# Fitting a nanobody to a helix and strand site

Binding a surface that mixes hydrocarbon, charge and exposed backbone is a problem of trading away water. Covering a nonpolar group tends to pay, while covering a polar one tends to cost unless it gains a new partner. The YCII-related domain-containing protein from Mucilaginibacter presents such a surface, here to a 121-residue nanobody. All structures and binding effects below are computed predictions, not experimental findings.

Target sequence: MIHASAYKDPHHVMLFFEEITNAANHQQCLTDRVGYYEELKSNGKVVISGNFWNQDKNFVIVSVSNDDELLHIIENDPAIKQNVLELVKAMPF

Starting binder: QVQLQESGGGLVQPGGSLRLSCAASGFTFIFQMMYWVRQAPEKGLEWVSTISAVLGTTVYKESVKGRFTVSRDNAKNTLYLQMNSLKPEDAAQYYCATGNGRESVEGLDYRGQGTQVTVSS

Folding the sequences together gives this model.
């Protein structure tokens, strides 16, 4: 069985986000964010997204090949760009 | 392995200034929210300031707001705390840390060995 360690494989990373402000006051931004991650999901870059039971916290699991790809995804998240959410950490698994 | 190394502490007079540094390694610094926390001998661990991943948005404990400034240099994997107008109550061992909360010591993952700040007349 050939091991694929000689090539850079995509990695799963769990991104943890928290609200900077009351996100209920930024509904258009959150709607745009849903579309943003749905497009990424259709391209195989998002595995799943969801909220924790606490609505001020949410996560996205992405499949990325390197840190530059990960940074690009985070930088273009509408809620990050508009300072509605912030990234707490990125946890590879 | 996550490593955090604080430096820049020392002895200052009230009203003086110090700049703390924290060299980080073993994780991707830009993707990690970073914290300054402190501990005085008679008190528990106390949150001081937080700086977000990627964009660098900052939050401060009310008693240090306007006097302390947290910043990060993602190219150098270094976290900073500029402390101005220091007061005796600021004297403590200062730690940089990683964690999961915005404004508390709850859920801290790692912290360094700390650097001592002493304020005396």
């Amino acid at each position: 069985m050939i091991h694929a360690s000689a090539y850079k494989d995509p990695h799963h990373v769990m991104l943890f986000f928290e609200e900077i402000t009351n996100a209920a006051n930024h509904q258009q931004c959150l709607t745009d964010r849903v579309g943003y991650y749905e497009e990424l999901k259709s391209n195989g870059k998002v595995v799943i997204s969801g909220n924790f039971w606490n609505q001020d916290k949410n996560f996205v699991i992405v499949s990325v090949s390197n840190d530059d790809e990960l940074l690009h995804i985070i930088e273009n998240d509408p809620a990050i760009k508009q300072n509605v959410l912030e990234l707490v950490k990125a946890m590879p698994f | 392995q996550v490593q955090l190394q604080e430096s820049g502490g020392g002895l200052v007079q009230p009203g003086g200034s110090l700049r703390l540094s924290c060299a980080a390694s073993g994780f991707t610094f830009i993707f990690q929210m970073m914290y300054w926390v402190r501990q005085a001998p008679e008190k528990g661990l106390e949150w001081v300031s937080t700086i977000s991943a990627v964009l660098g948005t900052t939050v401060y404990k009310e008693s240090v707001k306007g006097r302390f400034t947290v910043s990060r240099d993602n190219a150098k994997n270094t976290l900073y705390l500029q402390m101005n107008s220091l007061k005796p109550e600021d004297a403590a061992q200062y730690y940089c840390a990683t964690g999961n909360g915005r404004e508390s010591v709850e859920g801290l993952d790692y912290r360094g060995q700390g650097t001592q700040v002493t304020v005396s007349s």

Numbering is sequential along each chain, with no antibody scheme. Every substitution is in the binder, and each variant is built on and compared with the incumbent, the best design so far.

## The helical face and neighboring strands

Is the F31L variant likely to gain or lose affinity?

Result: It is likely to lose a great deal. In CDR1, F31 nestles among target D67, L70, L71, I74, L87 and A90, and its backbone hydrogen-bonds to that of A90. With leucine, the binder cannot be placed reliably, perhaps because the smaller side chain underfills this mostly nonpolar pocket. F31 stays.

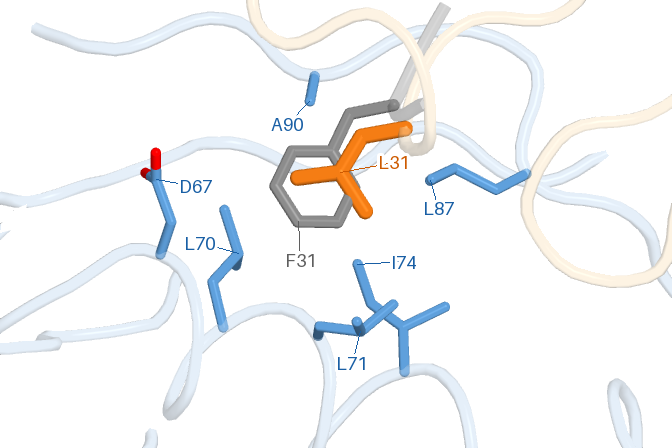
F31L, with the old side chain gray, the new one orange, and target D67, L70, L71, I74, L87 and A90 blue. Throughout, dashed lines are the polar contacts of just the one model drawn; the text goes by what most predictions agree on, which may be fewer bonds.

Is R102H better, worse or the same as the incumbent for binding?

Result: About the same, by prediction. In CDR3, R102 rests against target I20 and E86 and forms a salt bridge with E86. Histidine offers a hydrogen bond to E86 instead, apparently an adequate exchange. R102 stays.

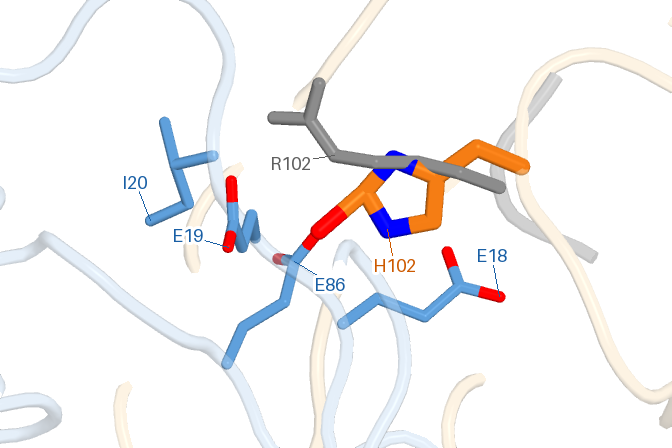
R102H beside target E18, E19, I20 and E86.

## CDR2 and the junction of helix and loop

What happens to binding with L55K?

Result: Predicted binding improves greatly. L55 in CDR2 simply leans on target I80. Lysine keeps that contact and adds hydrogen bonds to target N83 and the backbone of I80 and K81. Its carbon chain plausibly stands in for leucine while its amine satisfies carbonyls exposed at the helix end. This variant becomes the incumbent.

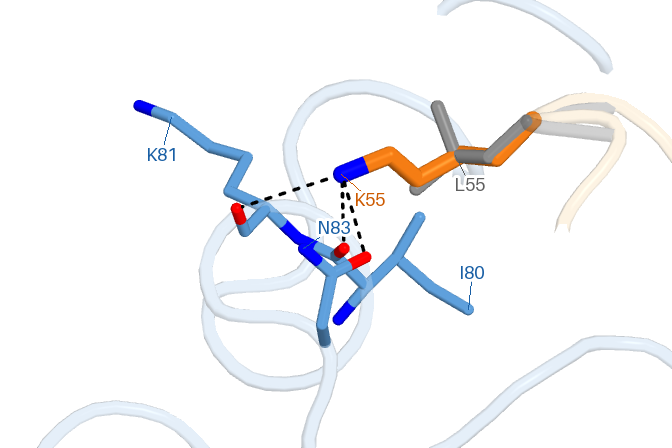
L55K beside target I80, K81 and N83.

Does K55H weaken or strengthen binding?

Result: It weakens predicted binding. Histidine only grazes target E75 and I80, and the lysine's hydrogen bonds disappear. The ring can donate a hydrogen bond but probably lacks the reach. K55 stays.

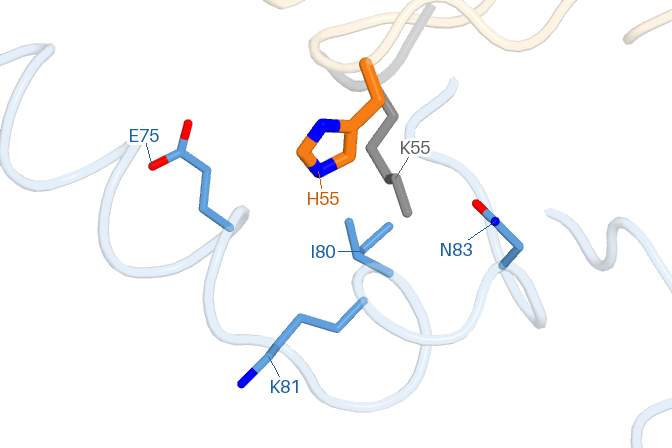
K55H beside target E75, I80, K81 and N83.

What consequence does K55I have for binding?

Result: Modelled binding becomes much weaker. Isoleucine still lies against target I80, but its side chain cannot hydrogen-bond. As with leucine, nonpolar contact alone seems a poor use of this position. K55 stays.

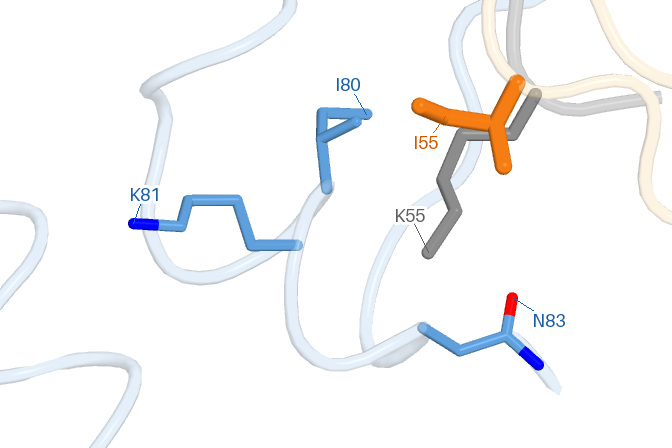
K55I beside target I80, K81 and N83.

## Across the center of the site

Does M33R impair binding?

Result: No, it is predicted to improve binding. M33 in CDR1 contacts target E86 and V88. Arginine preserves the packing and backbone hydrogen bond with V88 and forms salt bridges with target E18 and E86. Charge pairing apparently outweighs the losses elsewhere: the hydrogen bonds from binder A53 and K55 to the backbone of target L87 and K81, respectively, and the packing of binder R102 against E86. R33 is carried forward.

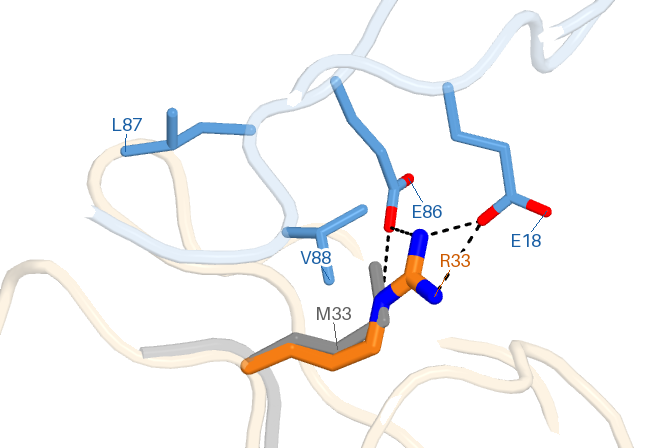
M33R beside target E18, E86, L87 and V88.

Is F31Y+K55M likely to gain or lose affinity?

Result: It is likely to lose heavily, and no dependable binding arrangement emerges. Tyrosine adds a hydroxyl to the ring that fills the nonpolar pocket, while methionine removes the amine that bonds to target I80 and N83. Either could be costly, and this variant cannot separate them. Neither is kept.

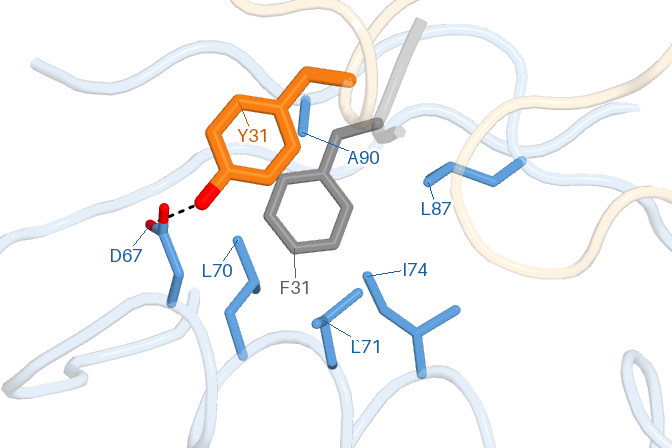
F31Y beside target D67, L70, L71, I74, L87 and A90.

Is V54S better, worse or the same as the incumbent?

Result: Far worse in predicted binding. V54 in CDR2 covers target L71 and I74, whereas serine merely brushes L71. Binder R102 also loses contact with target I20. A small polar side chain probably leaves the greasy helix surface poorly covered. V54 stays.

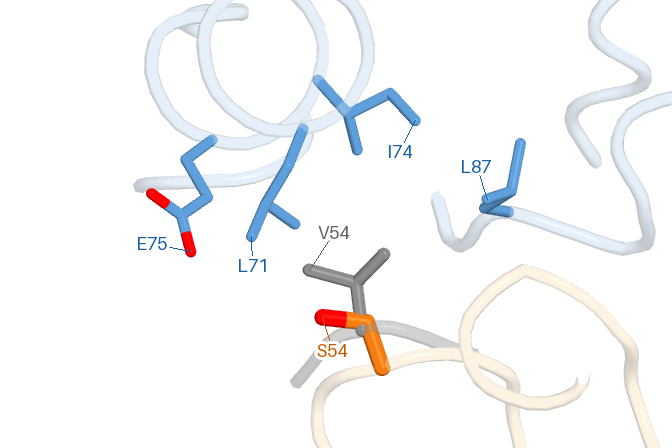
V54S beside target L71, I74, E75 and L87.

What happens to binding with Q32Y?

Result: It is expected to improve. Q32 in CDR1 scarcely reaches target V88 and K89. Tyrosine lies against target K89 and A90 and hydrogen-bonds to the A90 backbone, suggesting that a ring bearing a donor suits this strand. Y32 joins the incumbent.

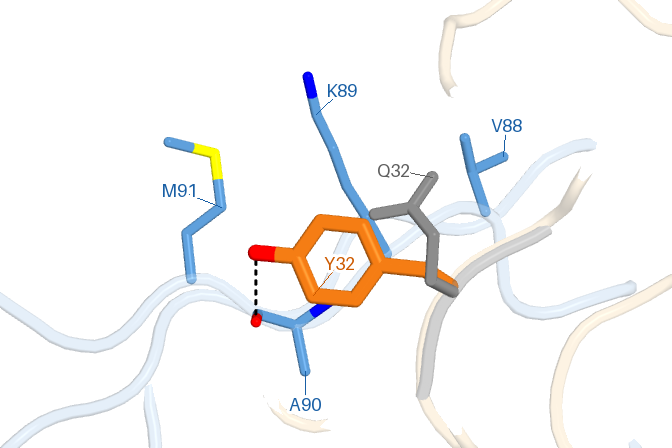
Q32Y beside target V88, K89, A90 and M91.

Does A53Y weaken or strengthen binding?

Result: It sharply weakens predicted binding. A53 in CDR2 sits against target L87, and with tyrosine the binder's placement becomes uncertain. A space that accepts a methyl group probably cannot hold a large ring. A53 stays.

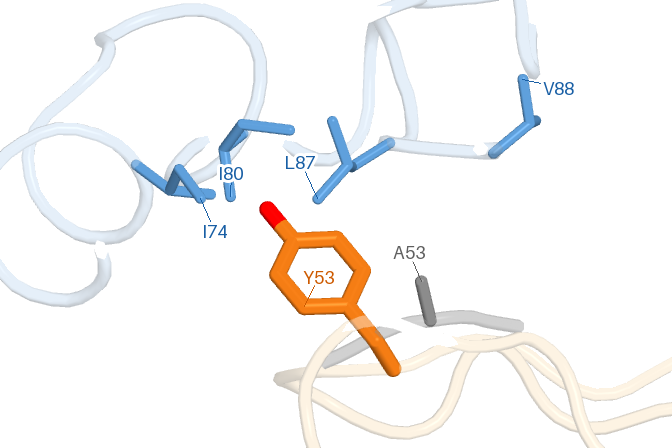
A53Y beside target I74, I80, L87 and V88.

What consequence does R33K+R102H have for binding?

Result: Essentially none is predicted. K33 retains the contacts with target V88 and the salt bridge to E86, but not the bridge to E18. H102 trades target I20 and E86 for a backbone-mediated hydrogen bond with E18. Meanwhile, binder S52 loses contact with E86, and binder E103 brings a like charge near it. The contacts do not explain why these losses cost so little. Both arginines stay.

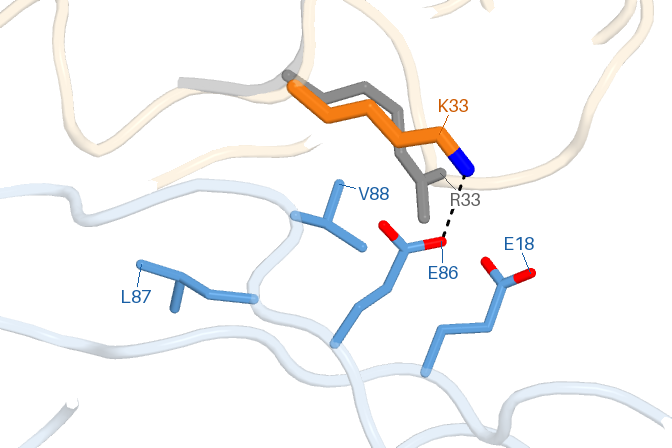
R33K beside target E18, E86, L87 and V88.

## The flanks of the site

Does T28N+K55R impair binding?

Result: Yes, modelled binding is impaired. In CDR1, N28 turns a glancing contact with target D67 into a hydrogen bond. R55 keeps the packing against target I80 and the bond to N83 but loses the bond to the I80 backbone. This pair alone cannot show which substitution is responsible, and neither is kept.

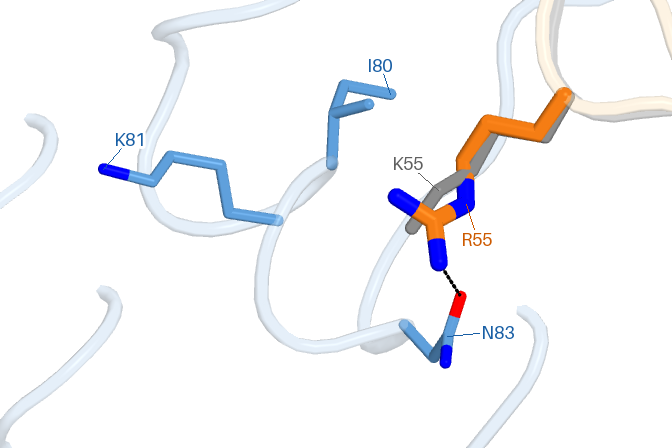
K55R beside target I80, K81 and N83.

Is T28Y likely to gain or lose affinity?

Result: It is likely to lose affinity. Tyrosine exchanges the faint contact with target D67 for packing against P92, while binder N100 loses its hydrogen bond to target K89. The bulky ring may shift the fit elsewhere. T28 stays.

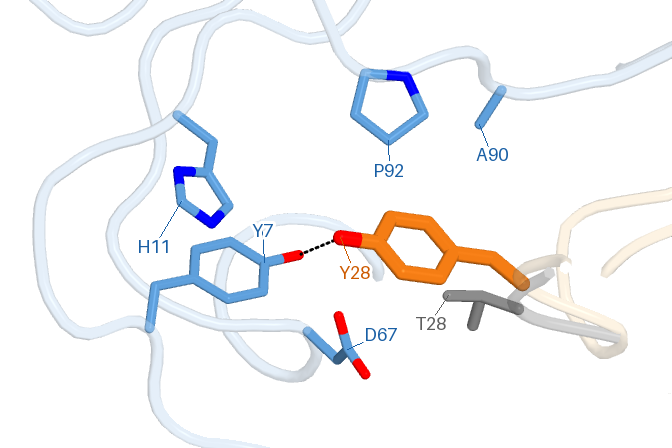
T28Y beside target Y7, H11, D67, A90 and P92.

Is Y32H+L108M better, worse or the same as the incumbent?

Result: Better in predicted binding. H32 keeps the contact with target K89 and the hydrogen bond to the A90 backbone, although it no longer packs against A90. Binder position 108 in CDR3 has no lasting target contact as either residue. The contacts do not explain the gain, and neither substitution can take sole credit. Both are carried forward.

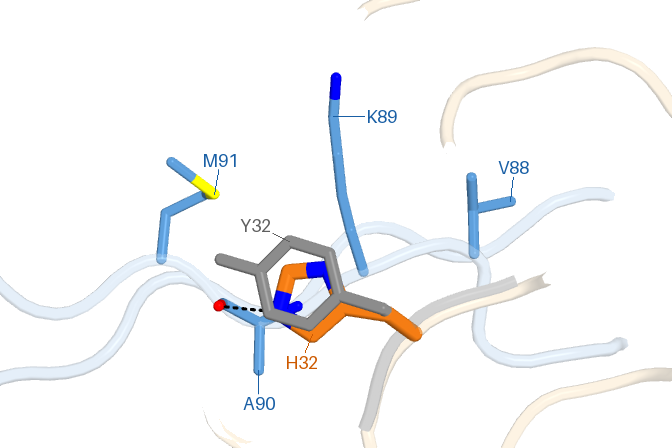
Y32H beside target V88, K89, A90 and M91.

What happens to binding with K55R alone?

Result: Predicted binding is roughly unchanged. In this incumbent, K55 again bonds to the backbone of target K81 as well as I80. Arginine gives up those bonds but keeps the I80 packing and the bond to target N83, so another long, positive donor seems sufficient. This hints that T28N burdened the earlier pair, although the incumbent has since changed. K55 stays.

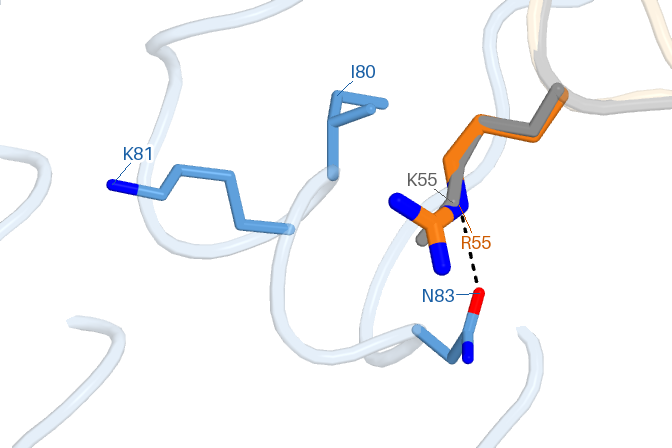
K55R beside target I80, K81 and N83.

## The strand edge and adjoining pocket

Does H32L weaken or strengthen binding?

Result: It greatly weakens computed binding. Leucine loses histidine's hold on target K89 and the A90 backbone and finds no stable replacement. New contacts from binder T28 to target D67 and from binder N100 to target V88 do not compensate. This supports the idea that position 32 benefits from a hydrogen-bonding ring. H32 stays.

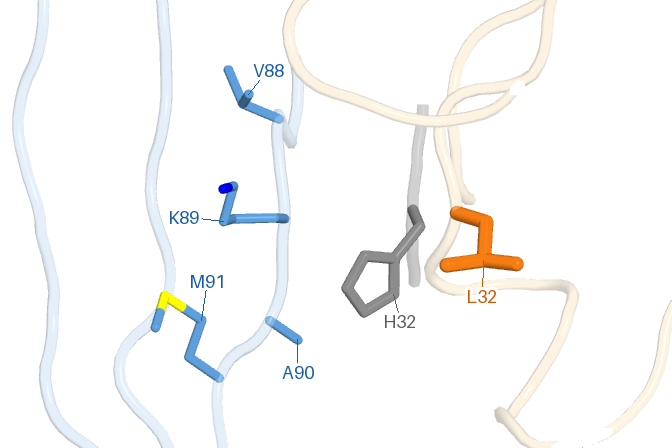
H32L beside target V88, K89, A90 and M91.

What consequence does F31D have for binding?

Result: Predicted binding becomes far weaker, with no trustworthy model of the complex. Aspartate would replace the ring among target L70, L71, I74 and L87 with a short, charged group near the acidic D67. Lost packing and a buried charge are plausible causes. F31 stays.

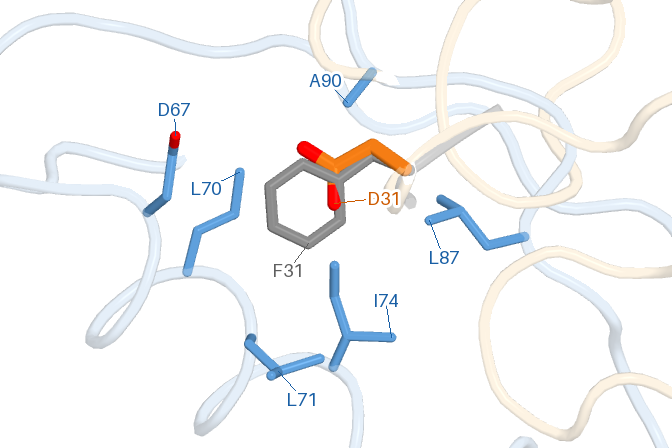
F31D laid onto the earlier design's pose, beside target D67, L70, L71, I74, L87 and A90.

Does F31Y+H32Y impair binding?

Result: Yes, predicted binding is severely impaired. Y31 remains in the pocket and hydrogen-bonds to target D67 but loses contact with L87, and binder I30 comes away from target L71. Y32 makes the same contacts as H32. The hydroxyl at position 31 may disturb the fit, though its effect is not isolated. Neither substitution is kept.

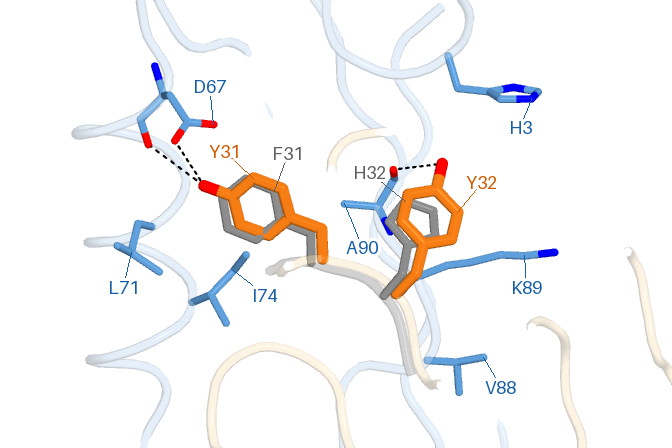
F31Y+H32Y beside target H3, D67, L71, I74, V88, K89 and A90.

Is N100P likely to gain or lose affinity?

Result: Likely neither, as affinity is predicted to hold. In this incumbent, N100 of CDR3 only skims target E18, V88 and K89, and proline still skims E18 and V88. There appears to be little to lose here. N100 stays.

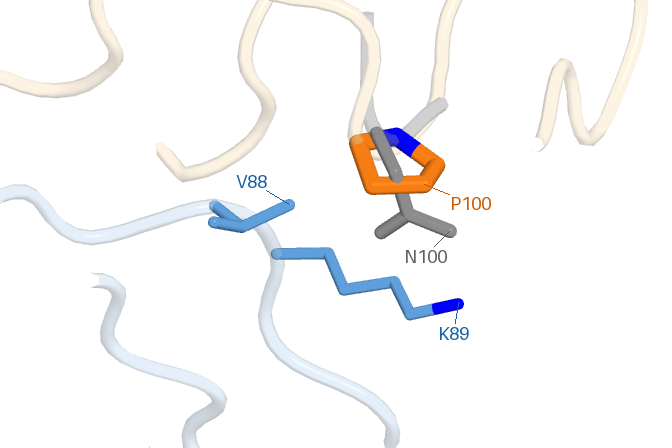
N100P beside target V88 and K89.

## The whole interface

The best design carries Q32H+M33R+L55K+L108M relative to the start. It is predicted to bind far better, with a confidently modelled interface.

Final binder: QVQLQESGGGLVQPGGSLRLSCAASGFTFIFHRMYWVRQAPEKGLEWVSTISAVKGTTVYKESVKGRFTVSRDNAKNTLYLQMNSLKPEDAAQYYCATGNGRESVEGMDYRGQGTQVTVSS

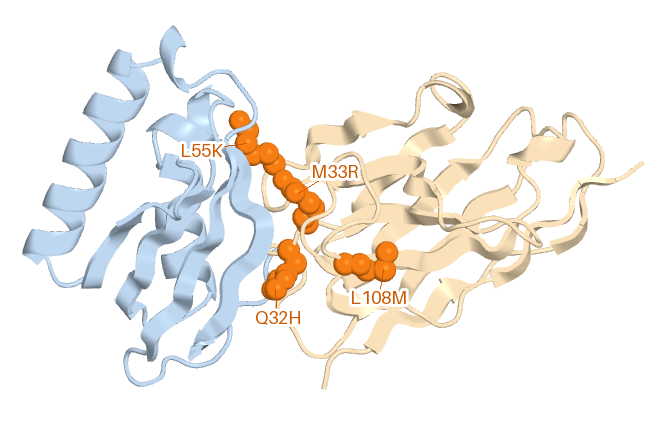
The final complex, with the target pale blue, the binder pale orange and side chains that differ from the start as orange spheres.

The predictions favor a closely fitted nonpolar core: binder F31 in the pocket between helix and strand, a small A53 against target L87, and V54 over target L71 and I74.

Around that core, they favor polar groups with enough reach. Binder position 32 suits histidine or tyrosine bonded to the target A90 backbone. Position 33 suits a positive side chain near target E18 and E86, with its backbone paired to V88. Position 55 suits lysine, or apparently arginine, reaching target I80 and N83. In CDR3, positions 100 and 102 tolerate the substitutions tried, while the salt bridge from binder D109 to target K89 is untested.

The predictions argue against shrinking or charging position 31, and probably against adding a hydroxyl there. They also disfavor a large ring at 28 or 53, leucine at 32, a small polar residue at 54, and short or purely nonpolar side chains at 55.